# Substitutions in a minibinder against a phage DUF3127 protein

The target was a DUF3127 domain-containing protein from an uncultured Caudovirales phage.

Target sequence: MNIEIKGQIVGINETEVKSEKFSKREFKVTTLDQYPNTYKIQVTNEKCPLLDKFKVGDEVNVHCNLNGRDWTNPTTQIVSNFISLDCWRIEQVTNEVKVENTILEDSKDLPF

Starting binder: SMKLDKVVKRLIKKYGFTENQAYEIIFEFYYDEDDFDKFIKKNDLSAEEAADLIFERFLEKIENQ

Predicted structure:
């Protein structure tokens, strides 16, 4: 299931190289609504560099896959649920960039 | 490593993880591949034994969430 988390970046960790085939990088986003939540979000592998162009304070829209599955312990027959949140795209939601792209302030040679 | 690759494949095939999930779950319990390889060697584990142990630890973790 695809979801979007919109908010402000409040932390970006360095890339952790775990093996030749697996790297991960964590970051945190706090929502800007009346009751803010802070989400710890992860990118993996070739997506780790996606965060290179972002910084703490940036307003972003984070695209994630939300997955959920039941797992049965074969010994005890206990059923447990596991939810995962896999980030695959990060977009800047910036009034400064949007204003420059759509409003004509200080842009040289834009068609408007 | 060859052992890491075999454990990942077993987690996918037997337990139905995605490849990315298999790596994430392994590295929840081991700092990196060197740490993983040391643990496997110290305990003389086959890839099958290591995958089954990691799956059991994963279940314990989510049961206690």
């Amino acid at each position: 299931m695809n979801i979007e988390i919109k908010g402000q970046i409040v932390g970006i960790n360095e890339t952790e190289v775990k093996s030749e085939k697996f790297s991960k990088r964590e970051f945190k986003v706090t929502t800007l609504d009346q009751y803010p939540n802070t989400y710890k979000i992860q990118v993996t592998n070739e997506k780790c560099p996606l965060l290179d162009k972002f910084k703490v304070g940036d307003e972003v829209n984070v695209h994630c896959n939300l997955n959920g599955r039941d797992w049965t312990n074969p010994t005890t027959q206990i059923v447990s649920n596991f939810i995962s949140l896999d980030c695959w795209r990060i977009e800047q939601v910036t009034n400064e960039v949007k204003v420059e792209n759509t409003i004509l302030e200080d842009s040289k040679d834009l068609p408007f | 490593s060859m052992k890491l690759d075999k454990v990942v494949k077993r987690l996918i095939k037997k337990y139905g993880f995605t490849e990315n999930q298999a790596y994430e779950i392994i590295f929840e319990f081991y700092y990196d591949e060197d740490d993983f390889d040391k643990f496997i060697k110290k305990n003389d584990l086959s890839a099958e034994e290591a995958a089954d142990l990691i799956f059991e630890r994963f279940l314990e973790k989510i049961e206690n969430q």

All structures and outcomes here were computed, and experiments might tell a different story.

## Tyr23Arg and Leu59Met

Let's begin with Tyr23Arg and Leu59Met, which made the modelled interaction much weaker than the starting design's. Binder Tyr23 had rested against target Lys21 and Phe22, and binder Leu59 against target Asn73. The variant could not be placed reliably, so its contacts were unknown. Trading a ring for a positive charge beside a lysine may have hurt.

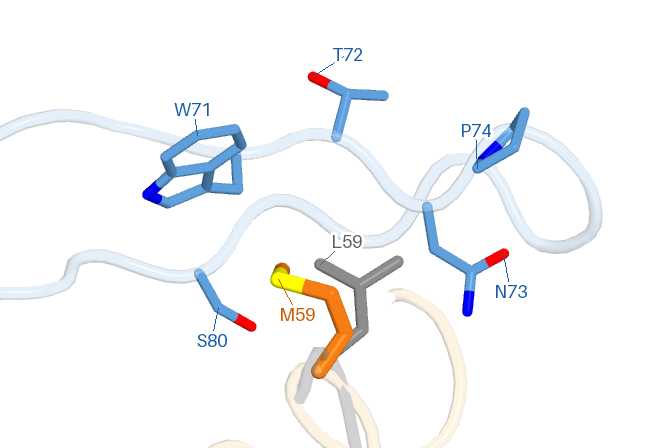
Binder Leu59Met is overlaid on the earlier pose, with the old side chain gray, the new one orange, and target residues including Trp71 and Asn73 blue. Here and below, any dashes link polar atoms that lie close in one sampled model; the discussion ignores those that don't recur across predictions.

## Phe17Ile, Tyr31Glu and Phe58Trp

Predicted affinity fell with Phe17Ile, Tyr31Glu and Phe58Trp. Binder Phe17, in a loop, and Phe58, in helix 4, had both touched target Trp71, but their replacements met only target Phe82. Binder Glu31 kept the backbone hydrogen bond to target Lys18, so the rearranged packing around the tryptophan seemed the likelier cause.

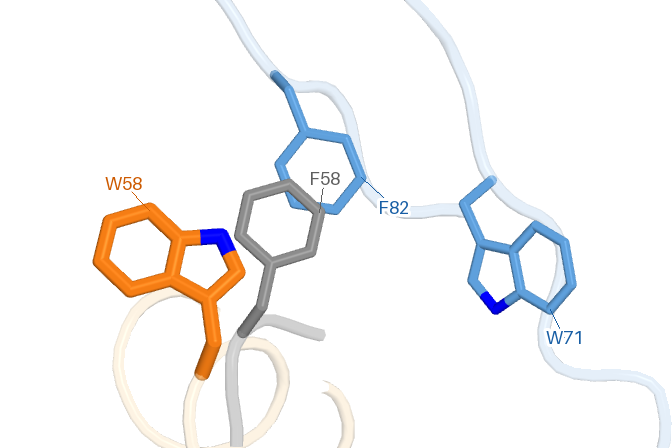
Binder Phe58Trp is shown with target Trp71 and Phe82.

## Asp5Phe and Phe58Leu

Asp5Phe with Phe58Leu was predicted to be strongly deleterious, and no dependable complex emerged. In helix 1, binder Asp5 had formed a salt bridge with target Lys21, something phenylalanine cannot do. Leu58 lacked the ring that had met target Trp71 and Phe82. Either loss could have mattered.

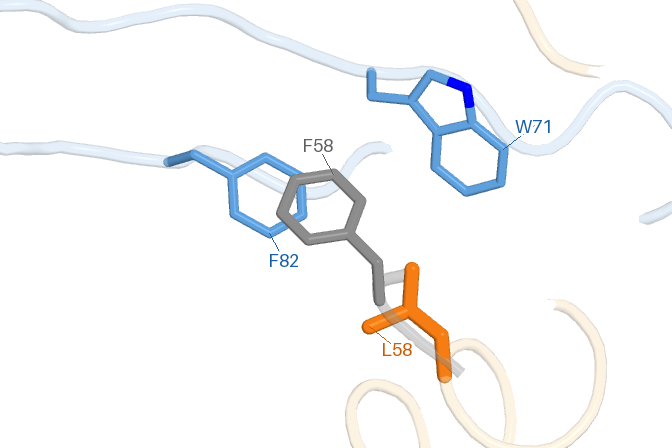
Binder Phe58Leu appears beside target Trp71 and Phe82.

## Tyr31Asp and Leu59Glu

Next came Tyr31Asp and Leu59Glu, and predicted affinity fell sharply. Binder Tyr31 had made a backbone hydrogen bond to target Lys18, while binder Leu59 leaned on target Asn73. The new binding geometry was uncertain, but partly burying a carboxylate in place of leucine could have been costly.

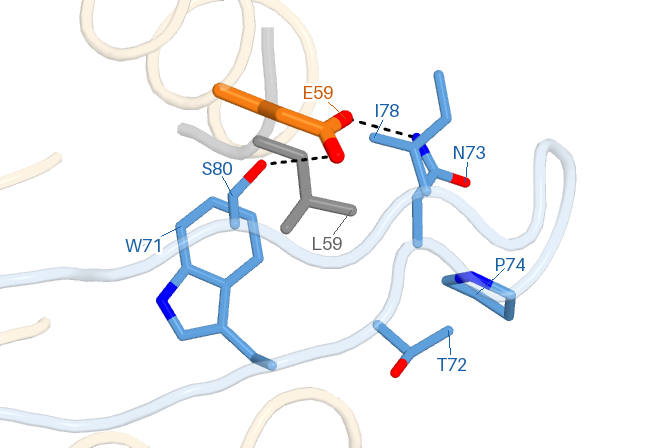
Binder Leu59Glu is drawn with target residues including Trp71, Asn73 and Ile78.

## Leu4Tyr and Phe27Ile

With Leu4Tyr and Phe27Ile, the modelled interaction got far weaker. Binder Leu4 had only grazed target Ser19, whereas binder Phe27, in helix 2, lay across target Lys18, Ser19 and Phe22. A branched isoleucine may have covered that surface poorly, though there was no trustworthy arrangement to check.

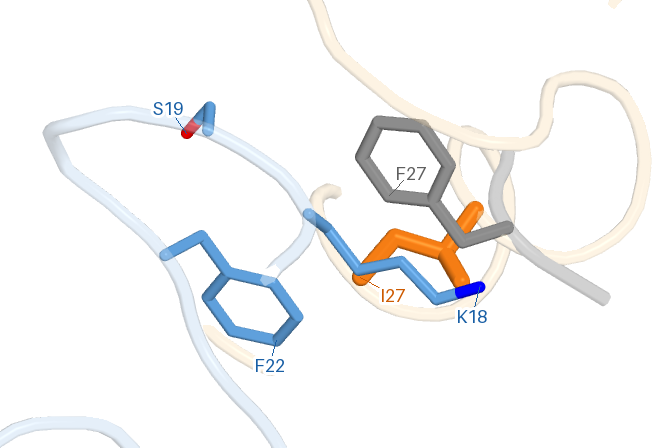
Binder Phe27Ile is shown with target Lys18, Ser19 and Phe22.

## Asp32Tyr and Phe58Tyr

Asp32Tyr and Phe58Tyr brought a large fall in predicted affinity and left the binder's placement unresolved. Its loop residue Asp32 had sat against target Lys18, and its Phe58 against target Trp71 and Phe82. Perhaps the lysine favored an acidic neighbor, or the aromatic patch could not accommodate a hydroxyl.

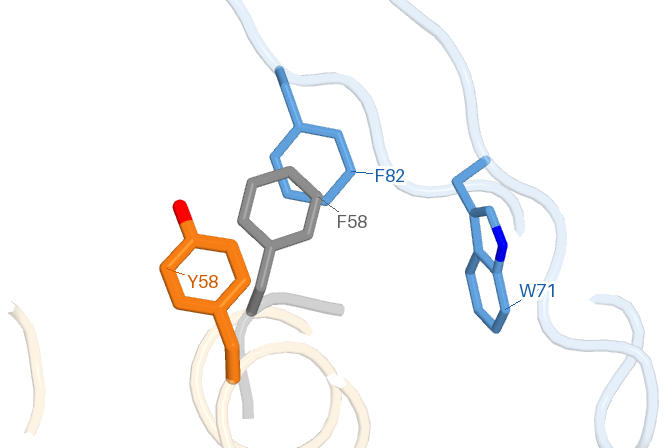
Binder Phe58Tyr appears with target Trp71 and Phe82.

## Tyr23Phe and Ile62Val

The pair Tyr23Phe and Ile62Val was predicted to be highly deleterious. Binder Tyr23, beside target Lys21 and Phe22, lost its hydroxyl. Binder Ile62, which had contacted target Trp71, Ser80 and Phe82, lost a carbon. Without a reliable model of the complex, contacts could not explain so large an effect.

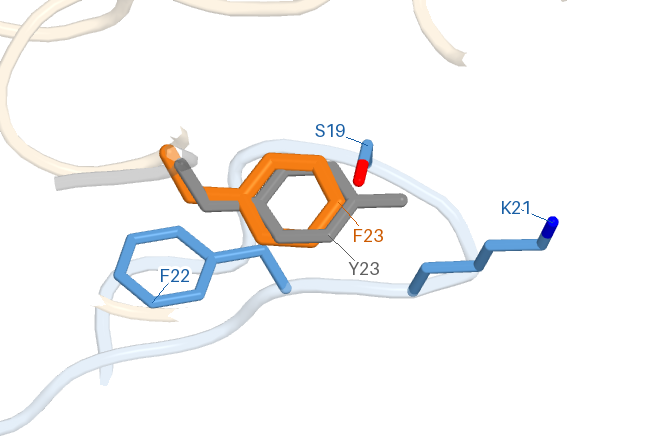
Binder Tyr23Phe is drawn with target Ser19, Lys21 and Phe22.

## Gln21Glu, Arg57Lys and Ile62Leu

Gln21Glu, Arg57Lys and Ile62Leu made the modelled interaction stronger than the starting design's, and all three were carried forward. In helix 2, binder Gln21 had lacked a lasting partner, but Glu21 formed a salt bridge with target Arg69 and lay against target Phe82. Binder position 57 stayed out of contact, and Leu62 only brushed target Trp71 and Ser80.

Elsewhere, binder Phe17 gained contact with target Phe82, binder Tyr15 switched its backbone hydrogen bond from target Arg69 to Trp71, and binder Glu24 no longer sat near the like charge of target Asp86. The salt bridge was a plausible source of the gain, but it was never tested alone.

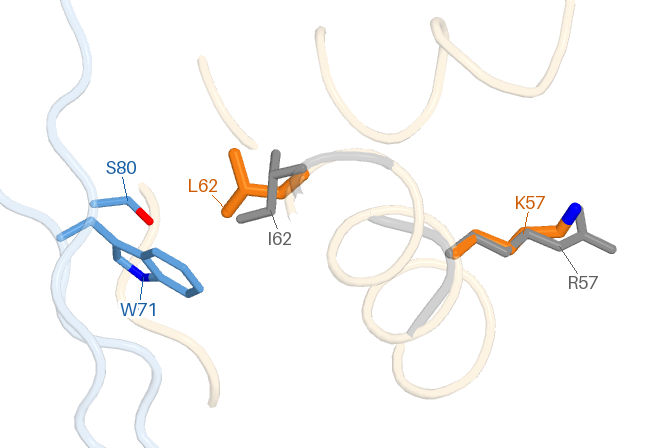
Binder Ile62Leu and Arg57Lys are shown with target Trp71 and Ser80, the old binder overlaid on the new pose.

## Asn20Gln and Tyr31Glu

On that background, predicted affinity rose with Asn20Gln and Tyr31Glu, and this variant became the best design so far. Binder Asn20 had only skimmed target Phe22, Thr44 and Asn45. Glutamine, one carbon longer, made a hydrogen bond to target Asp86, so reach may have helped. Binder Glu31 preserved the backbone bond to target Lys18, and its charge may also have suited that lysine.

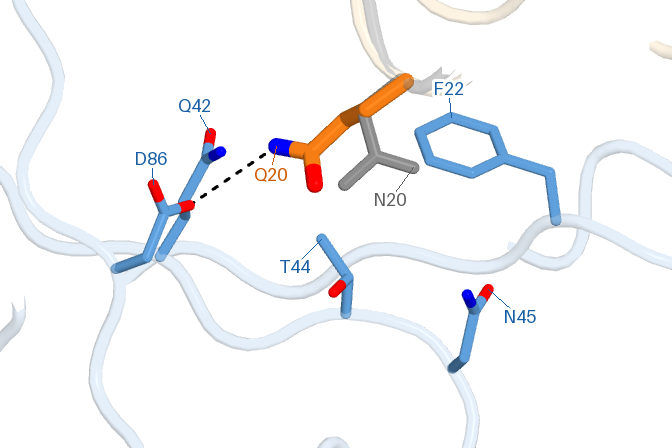
Binder Asn20Gln appears with target Phe22, Gln42, Thr44, Asn45 and Asp86.

## Glu28Leu and Leu59Ile

Adding Glu28Leu and Leu59Ile was predicted to be beneficial, and both were kept. Binder position 28 had no persistent target contact before or after. Binder Leu59 had by now been touching target Trp71 and Asn73, while Ile59 touched only the tryptophan. Binder Phe27 and Phe58 lost some packing too, so the contacts did not explain this gain.

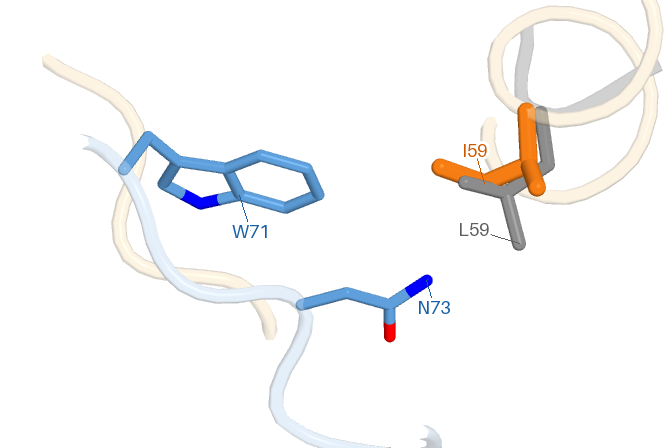
Binder Leu59Ile is shown beside target Trp71 and Asn73.

## Phe17Trp, Glu21Asp and Phe55Gln

With Phe17Trp, Glu21Asp and Phe55Gln, predicted affinity fell far below that of the best design so far. Binder Asp21 retained the salt bridge to target Arg69, but neither it nor Trp17 kept contact with target Phe82. In helix 4, binder Phe55 had pressed on target Trp71, whereas Gln55 merely grazed target Pro74. Apparently the charge pair could not make up for the altered aromatic packing.

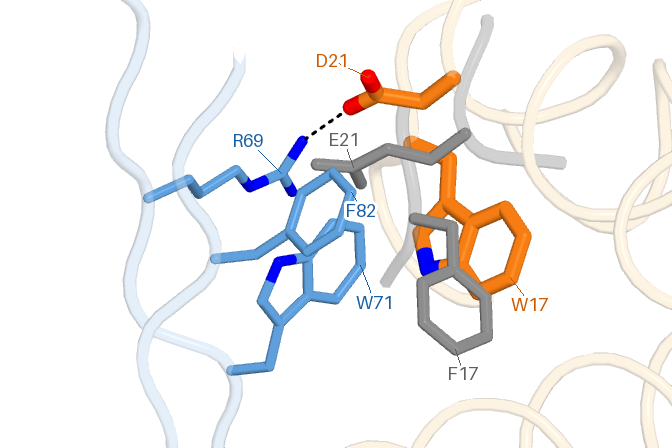
Binder Phe17Trp and Glu21Asp are drawn with target Arg69, Trp71 and Phe82.

## Gly16Tyr, Phe27Asp and Leu62Ser

The modelled interaction got much weaker with Gly16Tyr, Phe27Asp and Leu62Ser. Binder Tyr16 kept glycine's backbone bond to target Arg69 and added contact with target Pro74. Where binder Phe27 had rested on target Lys18, Asp27 added a salt bridge, but it also sat near the negative charge of target Glu16. Binder Ser62 made no lasting contact, and binder Phe58 left target Phe82. Repulsion and lost nonpolar packing may have outweighed the additions.

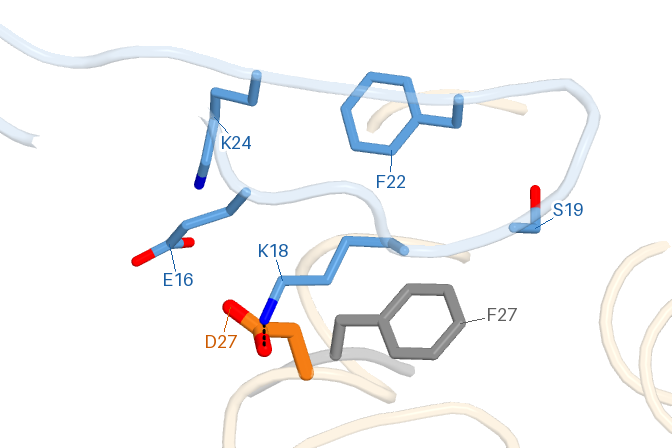
Binder Phe27Asp appears with target residues including Glu16 and Lys18.

## Phe55Tyr and Lys61Tyr

Together, Phe55Tyr and Lys61Tyr were predicted to be deleterious. Binder Tyr55 stayed on target Trp71, reached target Pro74 and hydrogen-bonded to the backbone of target Thr72. Binder position 61, previously out of contact, now brushed target Phe82. However, binder Tyr15 lost its hold on target Trp71 and Pro74, and binder Phe17 left target Phe82. The new contacts seemed to come at the expense of existing ones.

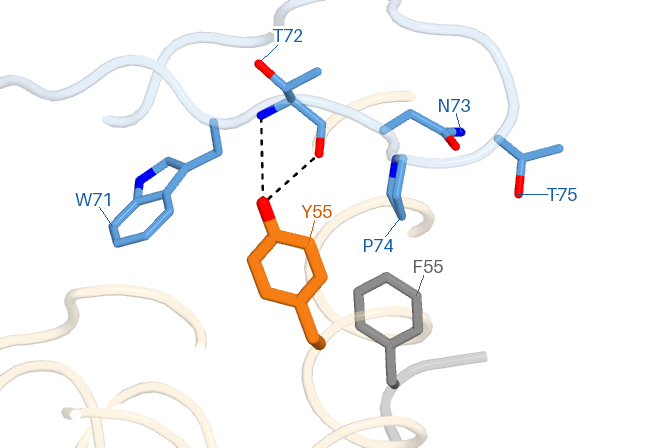
Binder Phe55Tyr is shown with target Trp71 through Thr75.

## Tyr23Phe and Ile54Val

Tyr23Phe with Ile54Val was predicted to be roughly neutral, and neither was kept. Binder Phe23 held tyrosine's contact with target Phe22 and added target Lys21, while binder position 54 remained off the interface. The hydroxyl therefore looked dispensable here. That cast suspicion on Ile62Val in the earlier pairing, although the background had since changed.

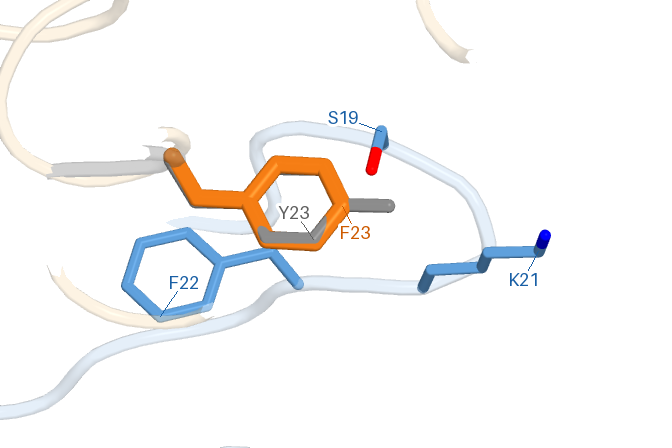
Binder Tyr23Phe appears beside target Ser19, Lys21 and Phe22.

## Lys14Glu and Phe17Leu

Predicted affinity fell with Lys14Glu and Phe17Leu. Binder position 14 lost its faint contact with target Pro74, and binder Leu17 kept target Trp71 but not Phe82. Nearby, binder Tyr15 let go of target Trp71 and Pro74, as did binder Thr18 of target Arg69. The phenyl ring may have helped seat this whole stretch.

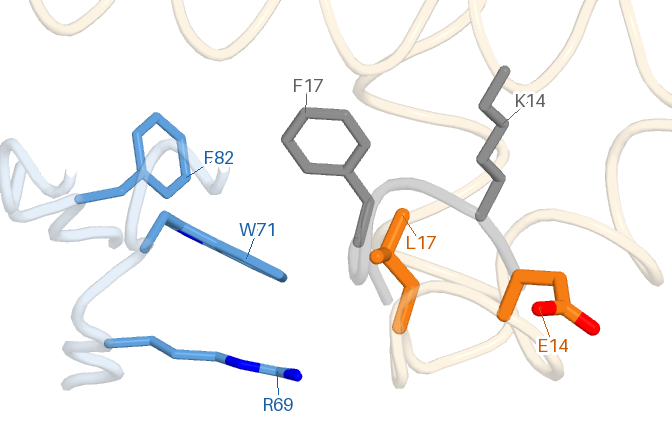
Binder Phe17Leu and Lys14Glu are drawn with target Arg69, Trp71 and Phe82.

## Phe17Pro and Phe58Ile

Phe17Pro and Phe58Ile left the modelled interaction far weaker. Both binder phenylalanines had touched target Phe82, and both replacements met only target Trp71. Binder Tyr15 also lost its backbone bond to that tryptophan. Uncovering Phe82 probably hurt, and proline may have distorted the loop.

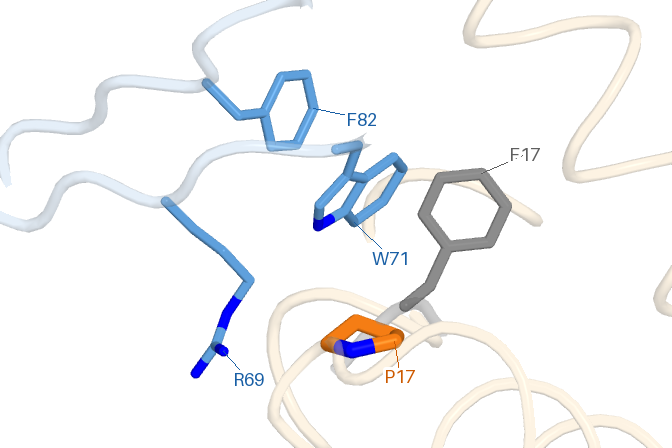
Binder Phe17Pro is shown with target Arg69, Trp71 and Phe82.

## Tyr23Leu and Glu24Ala

The variant carrying Tyr23Leu and Glu24Ala was predicted to be deleterious. Binder Leu23 still met target Phe22. Binder Glu24 had lain against that ring and hydrogen-bonded to target Gln42, whereas Ala24 touched target Pro111 and Phe112 instead. The links from binder Asp5 to target Lys21 and from binder Gln20 to target Asp86 also vanished, suggesting that lost polar contacts contributed.

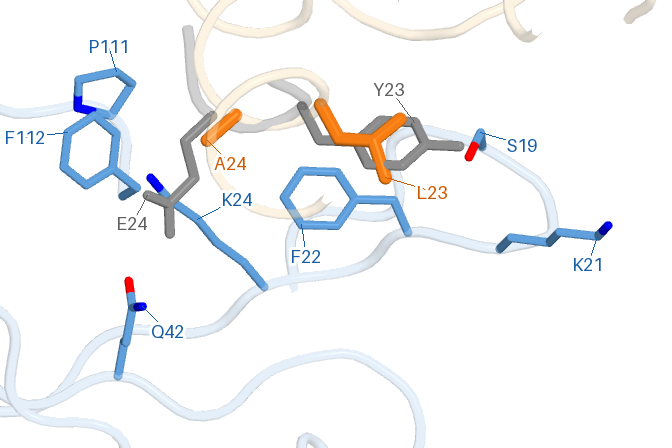
Binder Glu24Ala and Tyr23Leu appear with target residues including Phe22, Gln42, Pro111 and Phe112.

## The final design and what the predictions favored

The best design overall was the one reached with Glu28Leu and Leu59Ile, which also carried Asn20Gln, Gln21Glu, Tyr31Glu, Arg57Lys and Ile62Leu. Its predicted affinity was far above the starting design's, and its interface was modelled with confidence.

Final binder: SMKLDKVVKRLIKKYGFTEQEAYEIIFLFYEDEDDFDKFIKKNDLSAEEAADLIFEKFIEKLENQ

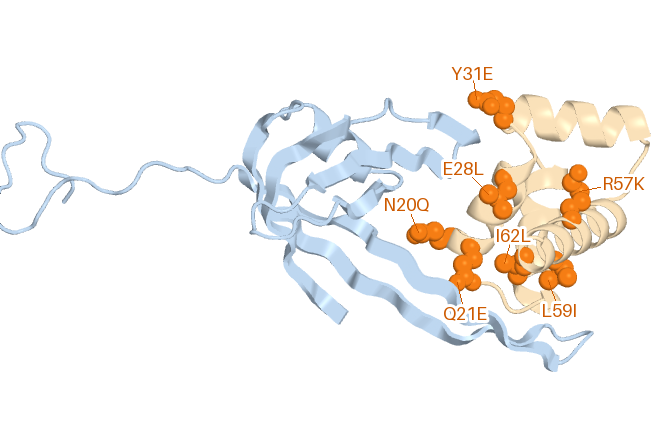
The whole final complex is shown with the target pale blue, the binder pale orange, and side chains that differ from the start as orange spheres.

So what did this target want? Substitutions always came in groups, so each preference was an inference. Above all, the predictions favored nonpolar cover for target Trp71 and Phe82, supplied by binder Phe17, Phe55, Phe58 and Ile59. Every variant that replaced one of those phenylalanines fared worse, even with another aromatic residue.

Along binder helix 2, they favored glutamine at 20 for target Asp86, glutamate at 21 for target Arg69, and glutamate at 24 for target Gln42. Aromatic rings at binder positions 23 and 27 suited target Phe22 and Lys18, respectively. Binder Glu31 and Glu33 held that lysine through backbone hydrogen bonds, as binder Tyr15 and Gly16 held target Trp71 and Arg69, while binder Asp5 paired with target Lys21.

The predictions argued against uncovering target Phe82, bringing acidic side chains too close to target Glu16 or Asp86, and adding contacts at the cost of those made by binder Tyr15 through Thr18.